The target is a LysR family transcriptional regulator from Pseudomonas.

Target sequence: MKDLDDLAAFAVLHDLGSFTRAAERLGCSKGQLSKRIGVLEQKLGVTLLHRTTRRLSLTAAGAALLPEAQALLVQAERARQAVARLQERAEGRVRVTLPVSLGG

Starting minibinder sequence: SEEFKRELRELYGSYPNQLDQLDAMLKELLAAGVDPEAAHELYDSIFDSIMESFETKLQEIYAKEAAAAAQ

All structures and binding effects described here are computed predictions, and none has been measured.

The first trial changes binder Asp23 to Ser in helix 1, and Phe47 to Tyr and Asp48 to Glu in helix 2. The variant ranks far below the starting design, which remains the reference. Originally Asp23 hydrogen-bonds to target Ser29, Phe47 nestles against target Phe19, Lys30, Gly31 and Ser34, and Asp48 forms a salt bridge with target Arg54. The variant has no reliable placement. The added hydroxyl may crowd the Phe47 site, but any of the substitutions could be responsible.

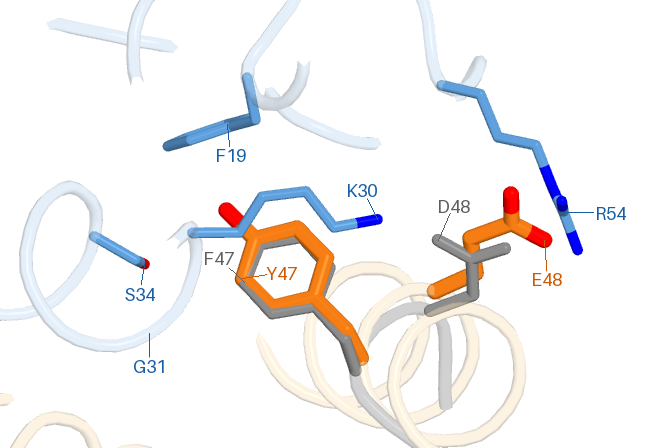
Phe47 to Tyr and Asp48 to Glu, overlaid on the reference pose, with old side chains gray, new ones orange and target Phe19, Lys30, Gly31, Ser34 and Arg54 blue. The close-ups each come from a single predicted structure, whose polar contacts are dashed; the text counts only contacts that most of the models share.

Next, Met51 to Leu in binder helix 2 leaves predicted binding essentially unchanged. Methionine rests against target Arg51, while leucine touches both Arg51 and Phe19, and binder Gln59 gains a hydrogen bond to target His50. Either hydrophobic side chain seems adequate, and the reference keeps methionine.

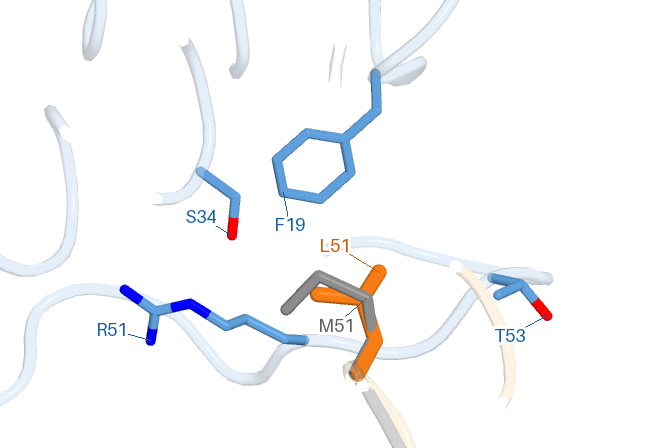
Met51 to Leu beside target Phe19, Ser34, Arg51 and Thr53.

Leu58 to Arg, farther along binder helix 2, is predicted to strengthen binding greatly. Leucine simply lies against target Thr47. Arginine preserves that contact, forms a salt bridge with target Glu41 and hydrogen-bonds to the backbone of target Leu49. Its long, positively charged side chain thus links a target helix to the following loop, which apparently outweighs the like charge of target Arg51 nearby. Elsewhere, binder Asp48 settles against target Thr53, and binder Tyr12 loses its hydrogen bond to target Thr47. This design becomes the reference.

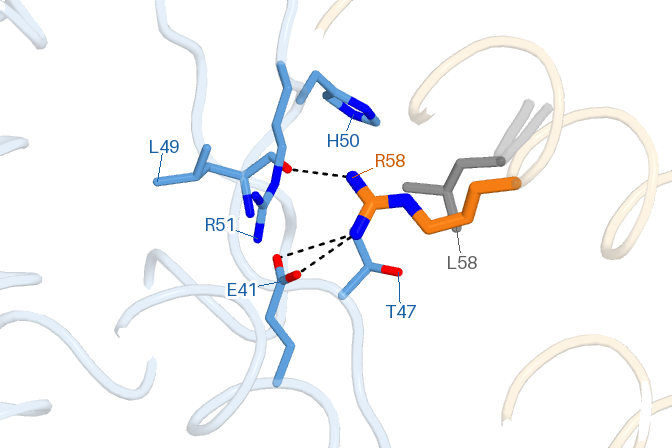
Leu58 to Arg among target Glu41, Thr47, Leu49, His50 and Arg51.

With Glu55 to Ile in helix 2, the design is a much poorer predicted binder. Glutamate lies along target His50 and Arg51, hydrogen-bonding to the histidine and to the arginine's backbone. The variant cannot be positioned with confidence, plausibly because a branched hydrocarbon offers this loop no polar partner.

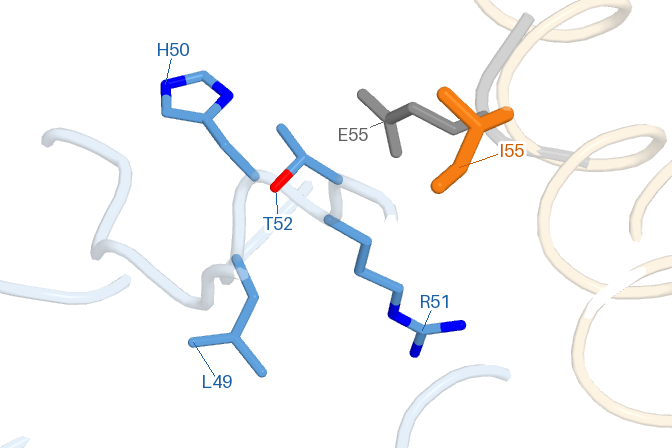
Glu55 to Ile beside target Leu49, His50, Arg51 and Thr52.

The following trial combines Met51 to Leu, Glu55 to Phe and Tyr62 to Gln in binder helix 2, and the modelled interface deteriorates sharply. Leu51 touches target Phe19 in place of Arg51. Phe55 covers target His50, Arg51 and Leu56 without glutamate's hydrogen bonds, and Gln62 only grazes target Thr47, to which tyrosine was hydrogen-bonded. Binder Tyr15 and Phe54 also lose their packing against target Arg51, as does binder Asp48 against target Thr53. The new hydrophobic contacts seem insufficient compensation, though the blame cannot be divided.

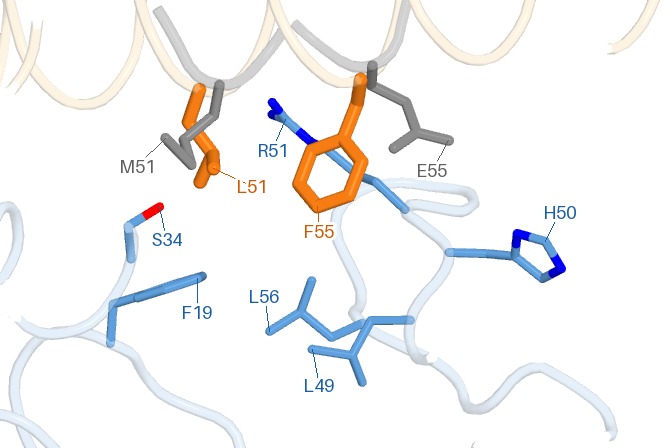
Glu55 to Phe and Met51 to Leu, with target Phe19, His50, Arg51 and Leu56.

Glu37 to Lys, Met51 to Leu and Glu52 to Asp, all in binder helix 2, together rank about level with the reference. Position 37 makes no lasting target contact with either charge, and Leu51 again reaches target Phe19 and Arg51. Glu52 touches and hydrogen-bonds to target Thr53, whereas the shorter aspartate bonds to that residue's backbone. Binder Tyr15 stops leaning on target Arg51. The combination is not carried forward.

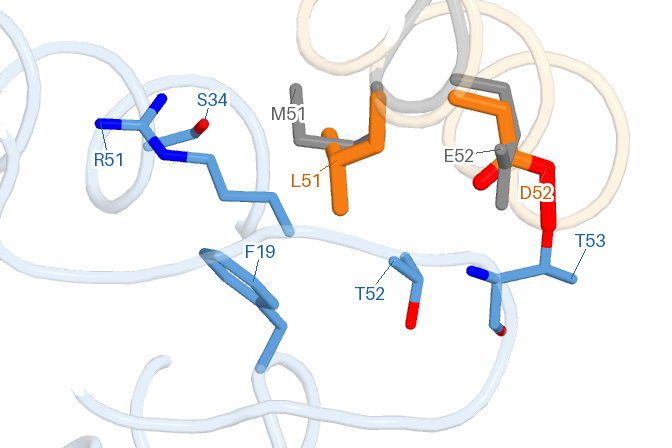
Met51 to Leu and Glu52 to Asp near target Phe19, Arg51, Thr52 and Thr53.

Changing Asp48 to Glu, Glu52 to Tyr and Phe54 to Ile in the same helix is predicted to weaken binding severely. In the reference, Asp48 and Glu52 both meet target Thr53, and Phe54 lies against target Arg51. No dependable pose emerges, so crowding around the threonine and loss of the flat aromatic ring are only possible explanations.

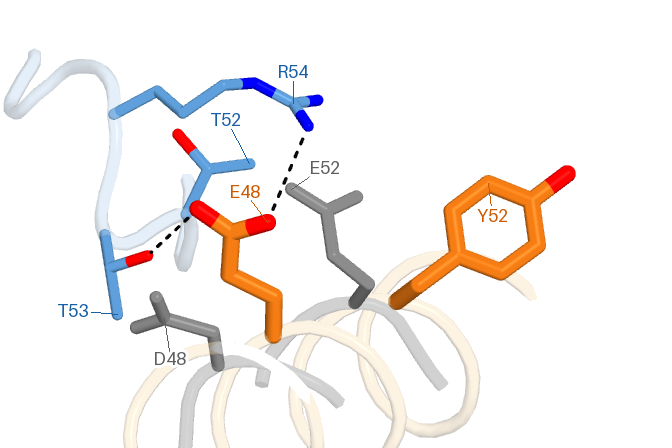
Glu52 to Tyr and Asp48 to Glu beside target Thr52, Thr53 and Arg54.

Another helix 2 trial takes binder Glu52 to Gln, Glu55 to Gln and Tyr62 to Trp, and ranks far lower. The original residues hydrogen-bond along the target loop, at Thr53, at His50 and Arg51, and at Thr47, respectively. Neutralizing acids beside an arginine-bearing loop could be costly, as could losing tyrosine's hydroxyl, but the variant's placement is too uncertain to tell.

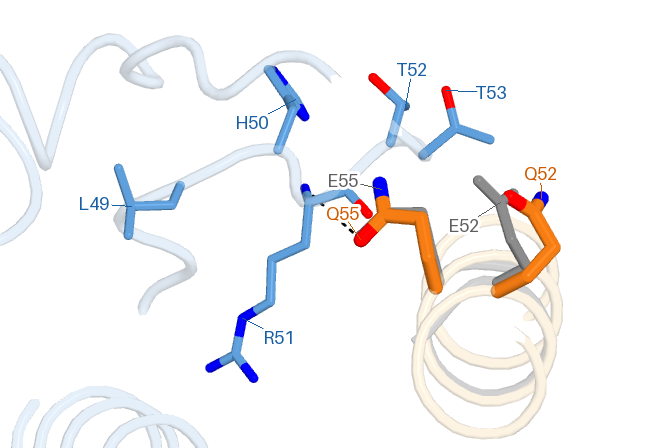
Glu55 to Gln and Glu52 to Gln along target His50, Arg51, Thr52 and Thr53.

In helix 1, Asp23 to His alone makes a much poorer predicted binder. Aspartate hydrogen-bonds to target Ser29, just ahead of a target helix, and the histidine variant finds no convincing pose. Small acidic side chains often suit the positive, amino-terminal end of a helix, so both size and charge may matter here.

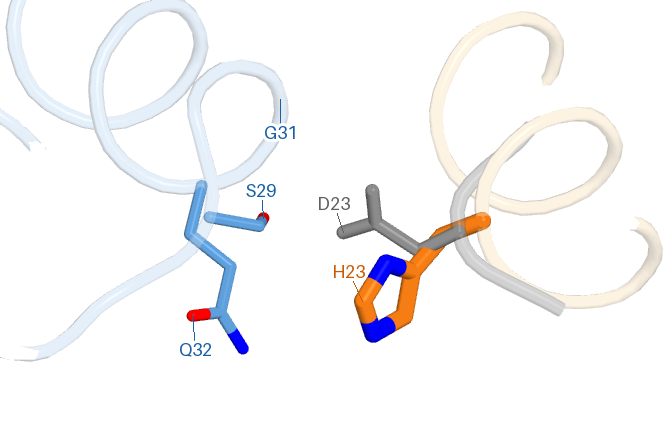
Asp23 to His, overlaid on the reference pose, with target Ser29, Gly31 and Gln32.

Tyr43 to Phe, Phe54 to Trp and Arg58 to Gln come together in binder helix 2, and predicted binding weakens greatly. Tyr43 normally rests on target Lys30 and hydrogen-bonds to the backbone of target Gly31, a bond phenylalanine cannot supply. Glutamine cannot form the salt bridge with target Glu41, and tryptophan adds bulk where Phe54 meets target Arg51. Without a trustworthy pose, each remains a suspect.

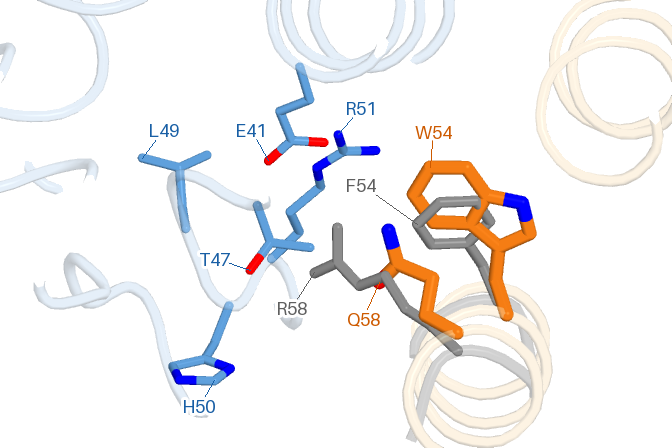
Arg58 to Gln and Phe54 to Trp near target Glu41, Thr47, Leu49 and Arg51.

On its own, binder Phe54 to Tyr makes the modelled interface deteriorate markedly. The ring still lies against target Arg51, but helix 1 suffers: binder Tyr12 loses its packing against target Gly38 and its hydrogen bond to target Glu41, and binder Tyr15 no longer rests on target Arg51. The extra hydroxyl appears to disturb the way neighboring aromatic residues share this surface.

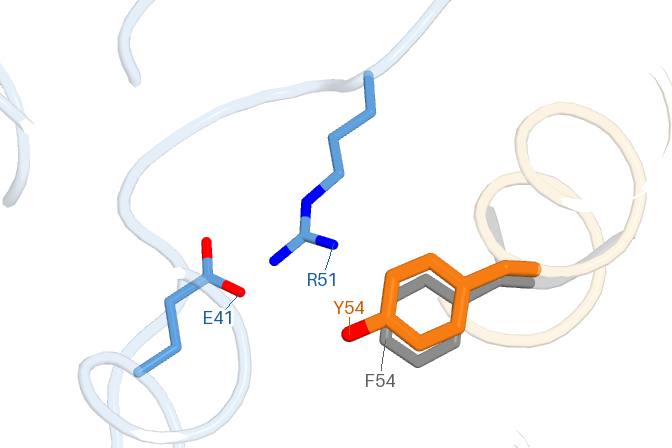
Phe54 to Tyr with target Glu41 and Arg51.

A trial spanning both binder helices, with Asp23 to Asn, Asp48 to Gln and Arg58 to Asn, ranks far below the reference. Neutral amides replace the charged residues that meet target Ser29, Thr53 and Glu41, respectively. Asparagine is probably too short to reproduce arginine's reach, but the new contacts are unresolved and the individual effects cannot be separated.

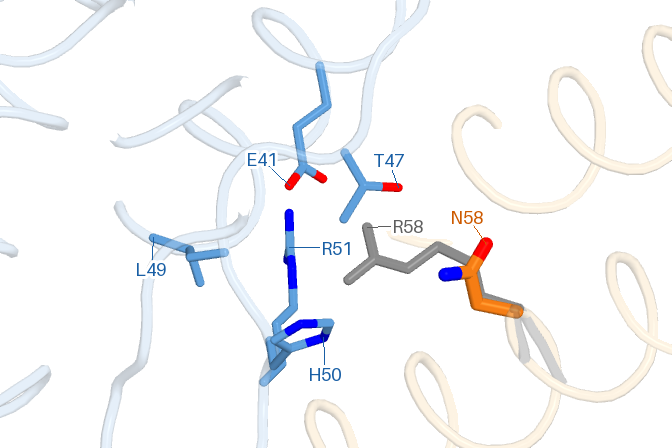
Arg58 to Asn, overlaid on the reference pose, near target Glu41, Thr47 and Leu49.

Tyr43 to Leu, Phe54 to Tyr and Arg58 to Lys in helix 2 yield a far poorer predicted binder, with no well-defined placement. Leucine lacks the hydroxyl that bonds to target Gly31, and lysine offers target Glu41 a charge without arginine's broad hydrogen-bonding group. Because Phe54 to Tyr is damaging by itself, this says little about whether lysine could serve.

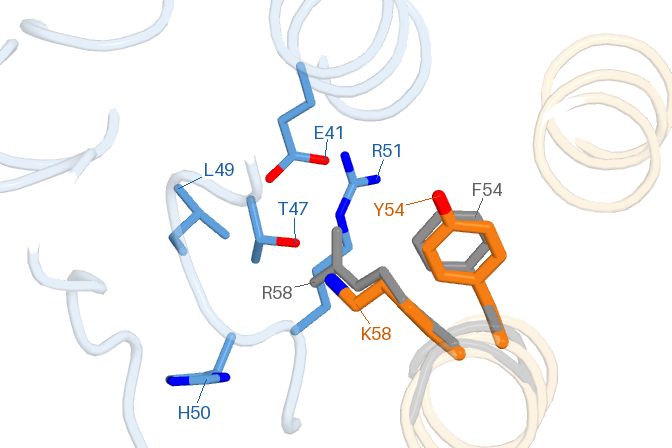
Arg58 to Lys and Phe54 to Tyr, overlaid on the reference pose, with target Glu41, Thr47, Leu49 and Arg51.

With Glu7 to Gln and Pro16 to Gly in binder helix 1, plus Glu52 to Asp in helix 2, the modelled interface improves. Position 7 has no persistent target contact before or after. Glycine only brushes target Lys35, against which proline was packed, and Asp52 again bonds to the backbone of target Thr53. Binder Glu55 loses its hydrogen bond to target His50, so that bond seems dispensable. These contacts do not explain the gain, and no substitution can be credited alone. All three pass into the new reference.

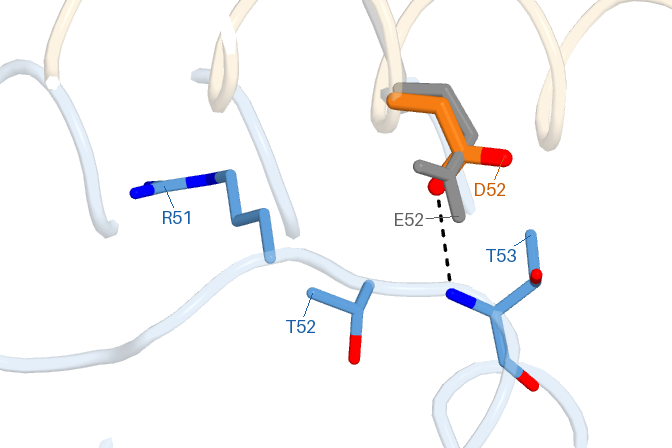
Glu52 to Asp beside target Arg51, Thr52 and Thr53.

Tyr43 to Arg in binder helix 2 is predicted to weaken binding substantially. It removes the ring that lies on target Lys30 and the hydroxyl that bonds to the target Gly31 backbone. Repulsion from the lysine may add to the cost, although the variant cannot be placed reliably.

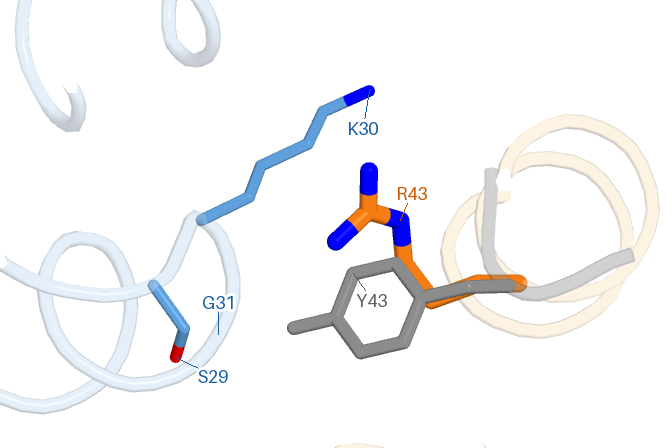
Tyr43 to Arg near target Ser29, Lys30 and Gly31.

Changing binder Tyr12 to Gly in helix 1 drops the design far below the reference. Tyrosine spreads across target Gly38, Glu41 and Gln42 and hydrogen-bonds to Glu41, whereas glycine maintains no contact. A large ring probably suits the space that Gly38 leaves on the target helix. Binder Glu55 regains its bond to target His50, evidently without making up the loss.

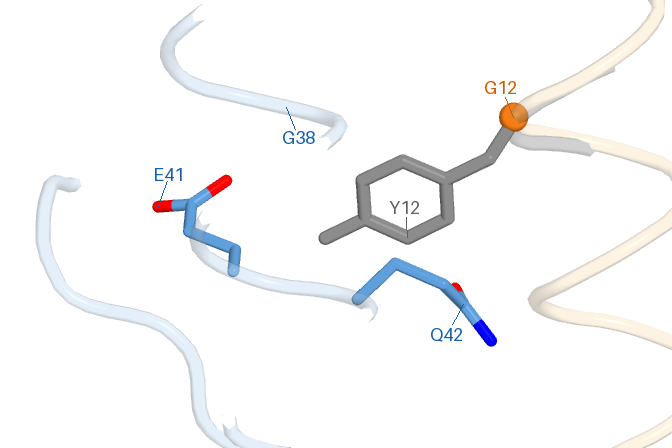
Tyr12 to Gly opposite target Gly38, Glu41 and Gln42.

Leu29 to Met, also in binder helix 1, makes no appreciable difference to predicted binding. Neither side chain engages the target consistently. Binder Asp20 gains some packing against target Lys35, but the reference stands.

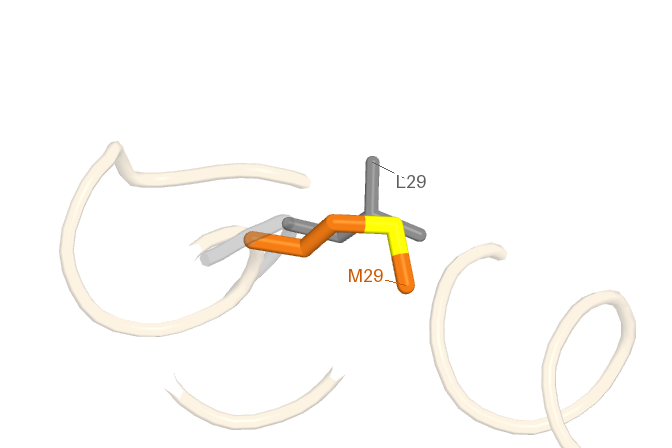
Leu29 to Met, with no target residue close enough to be drawn.

The best design overall therefore carries Glu7 to Gln, Pro16 to Gly, Glu52 to Asp and Leu58 to Arg. It ranks far above the start, and its interface is modelled with confidence.

Final sequence: SEEFKRQLRELYGSYGNQLDQLDAMLKELLAAGVDPEAAHELYDSIFDSIMDSFETKRQEIYAKEAAAAAQ

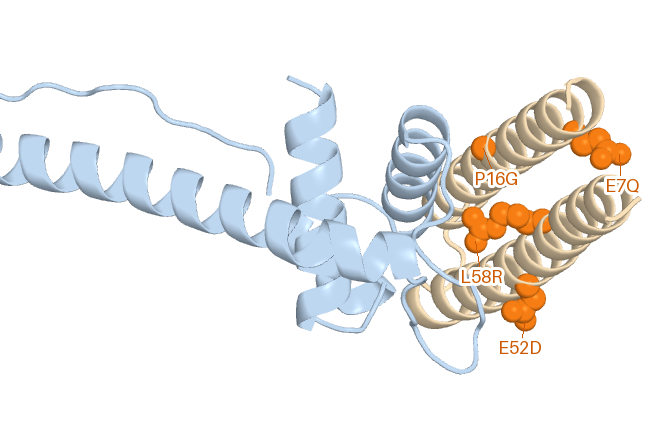
The whole final complex, with the target pale blue, the binder pale orange and the side chains that differ from the start as orange spheres.

For this target, the predictions favor arginine at binder position 58, where it reaches both target Glu41 and the Leu49 backbone. They also favor keeping binder Tyr12 over target Gly38 and Glu41, a small acid at binder position 23 beside target Ser29, binder Tyr43 against target Lys30 and Gly31, and binder Phe54 and Glu55 along target Arg51. Binder position 51 accepts methionine or leucine, and position 52 appears to accept either acid.

The rest of the modelled interface is less directly tested. Binder Tyr15, Leu19 and Phe47 supply aromatic and hydrophobic packing around target Ser34, binder Asp20 and Asp44 pair with target Lys35 and Lys30, respectively, and binder Tyr62 hydrogen-bonds to target Thr47.

On the binder, the predictions argue against glycine at 12, histidine at 23, arginine at 43, a hydrophobic replacement for Glu55 and even an added hydroxyl on Phe54. Overall, they favor closely fitted aromatic rings, flanked by polar side chains with the length and charge to meet their target partners.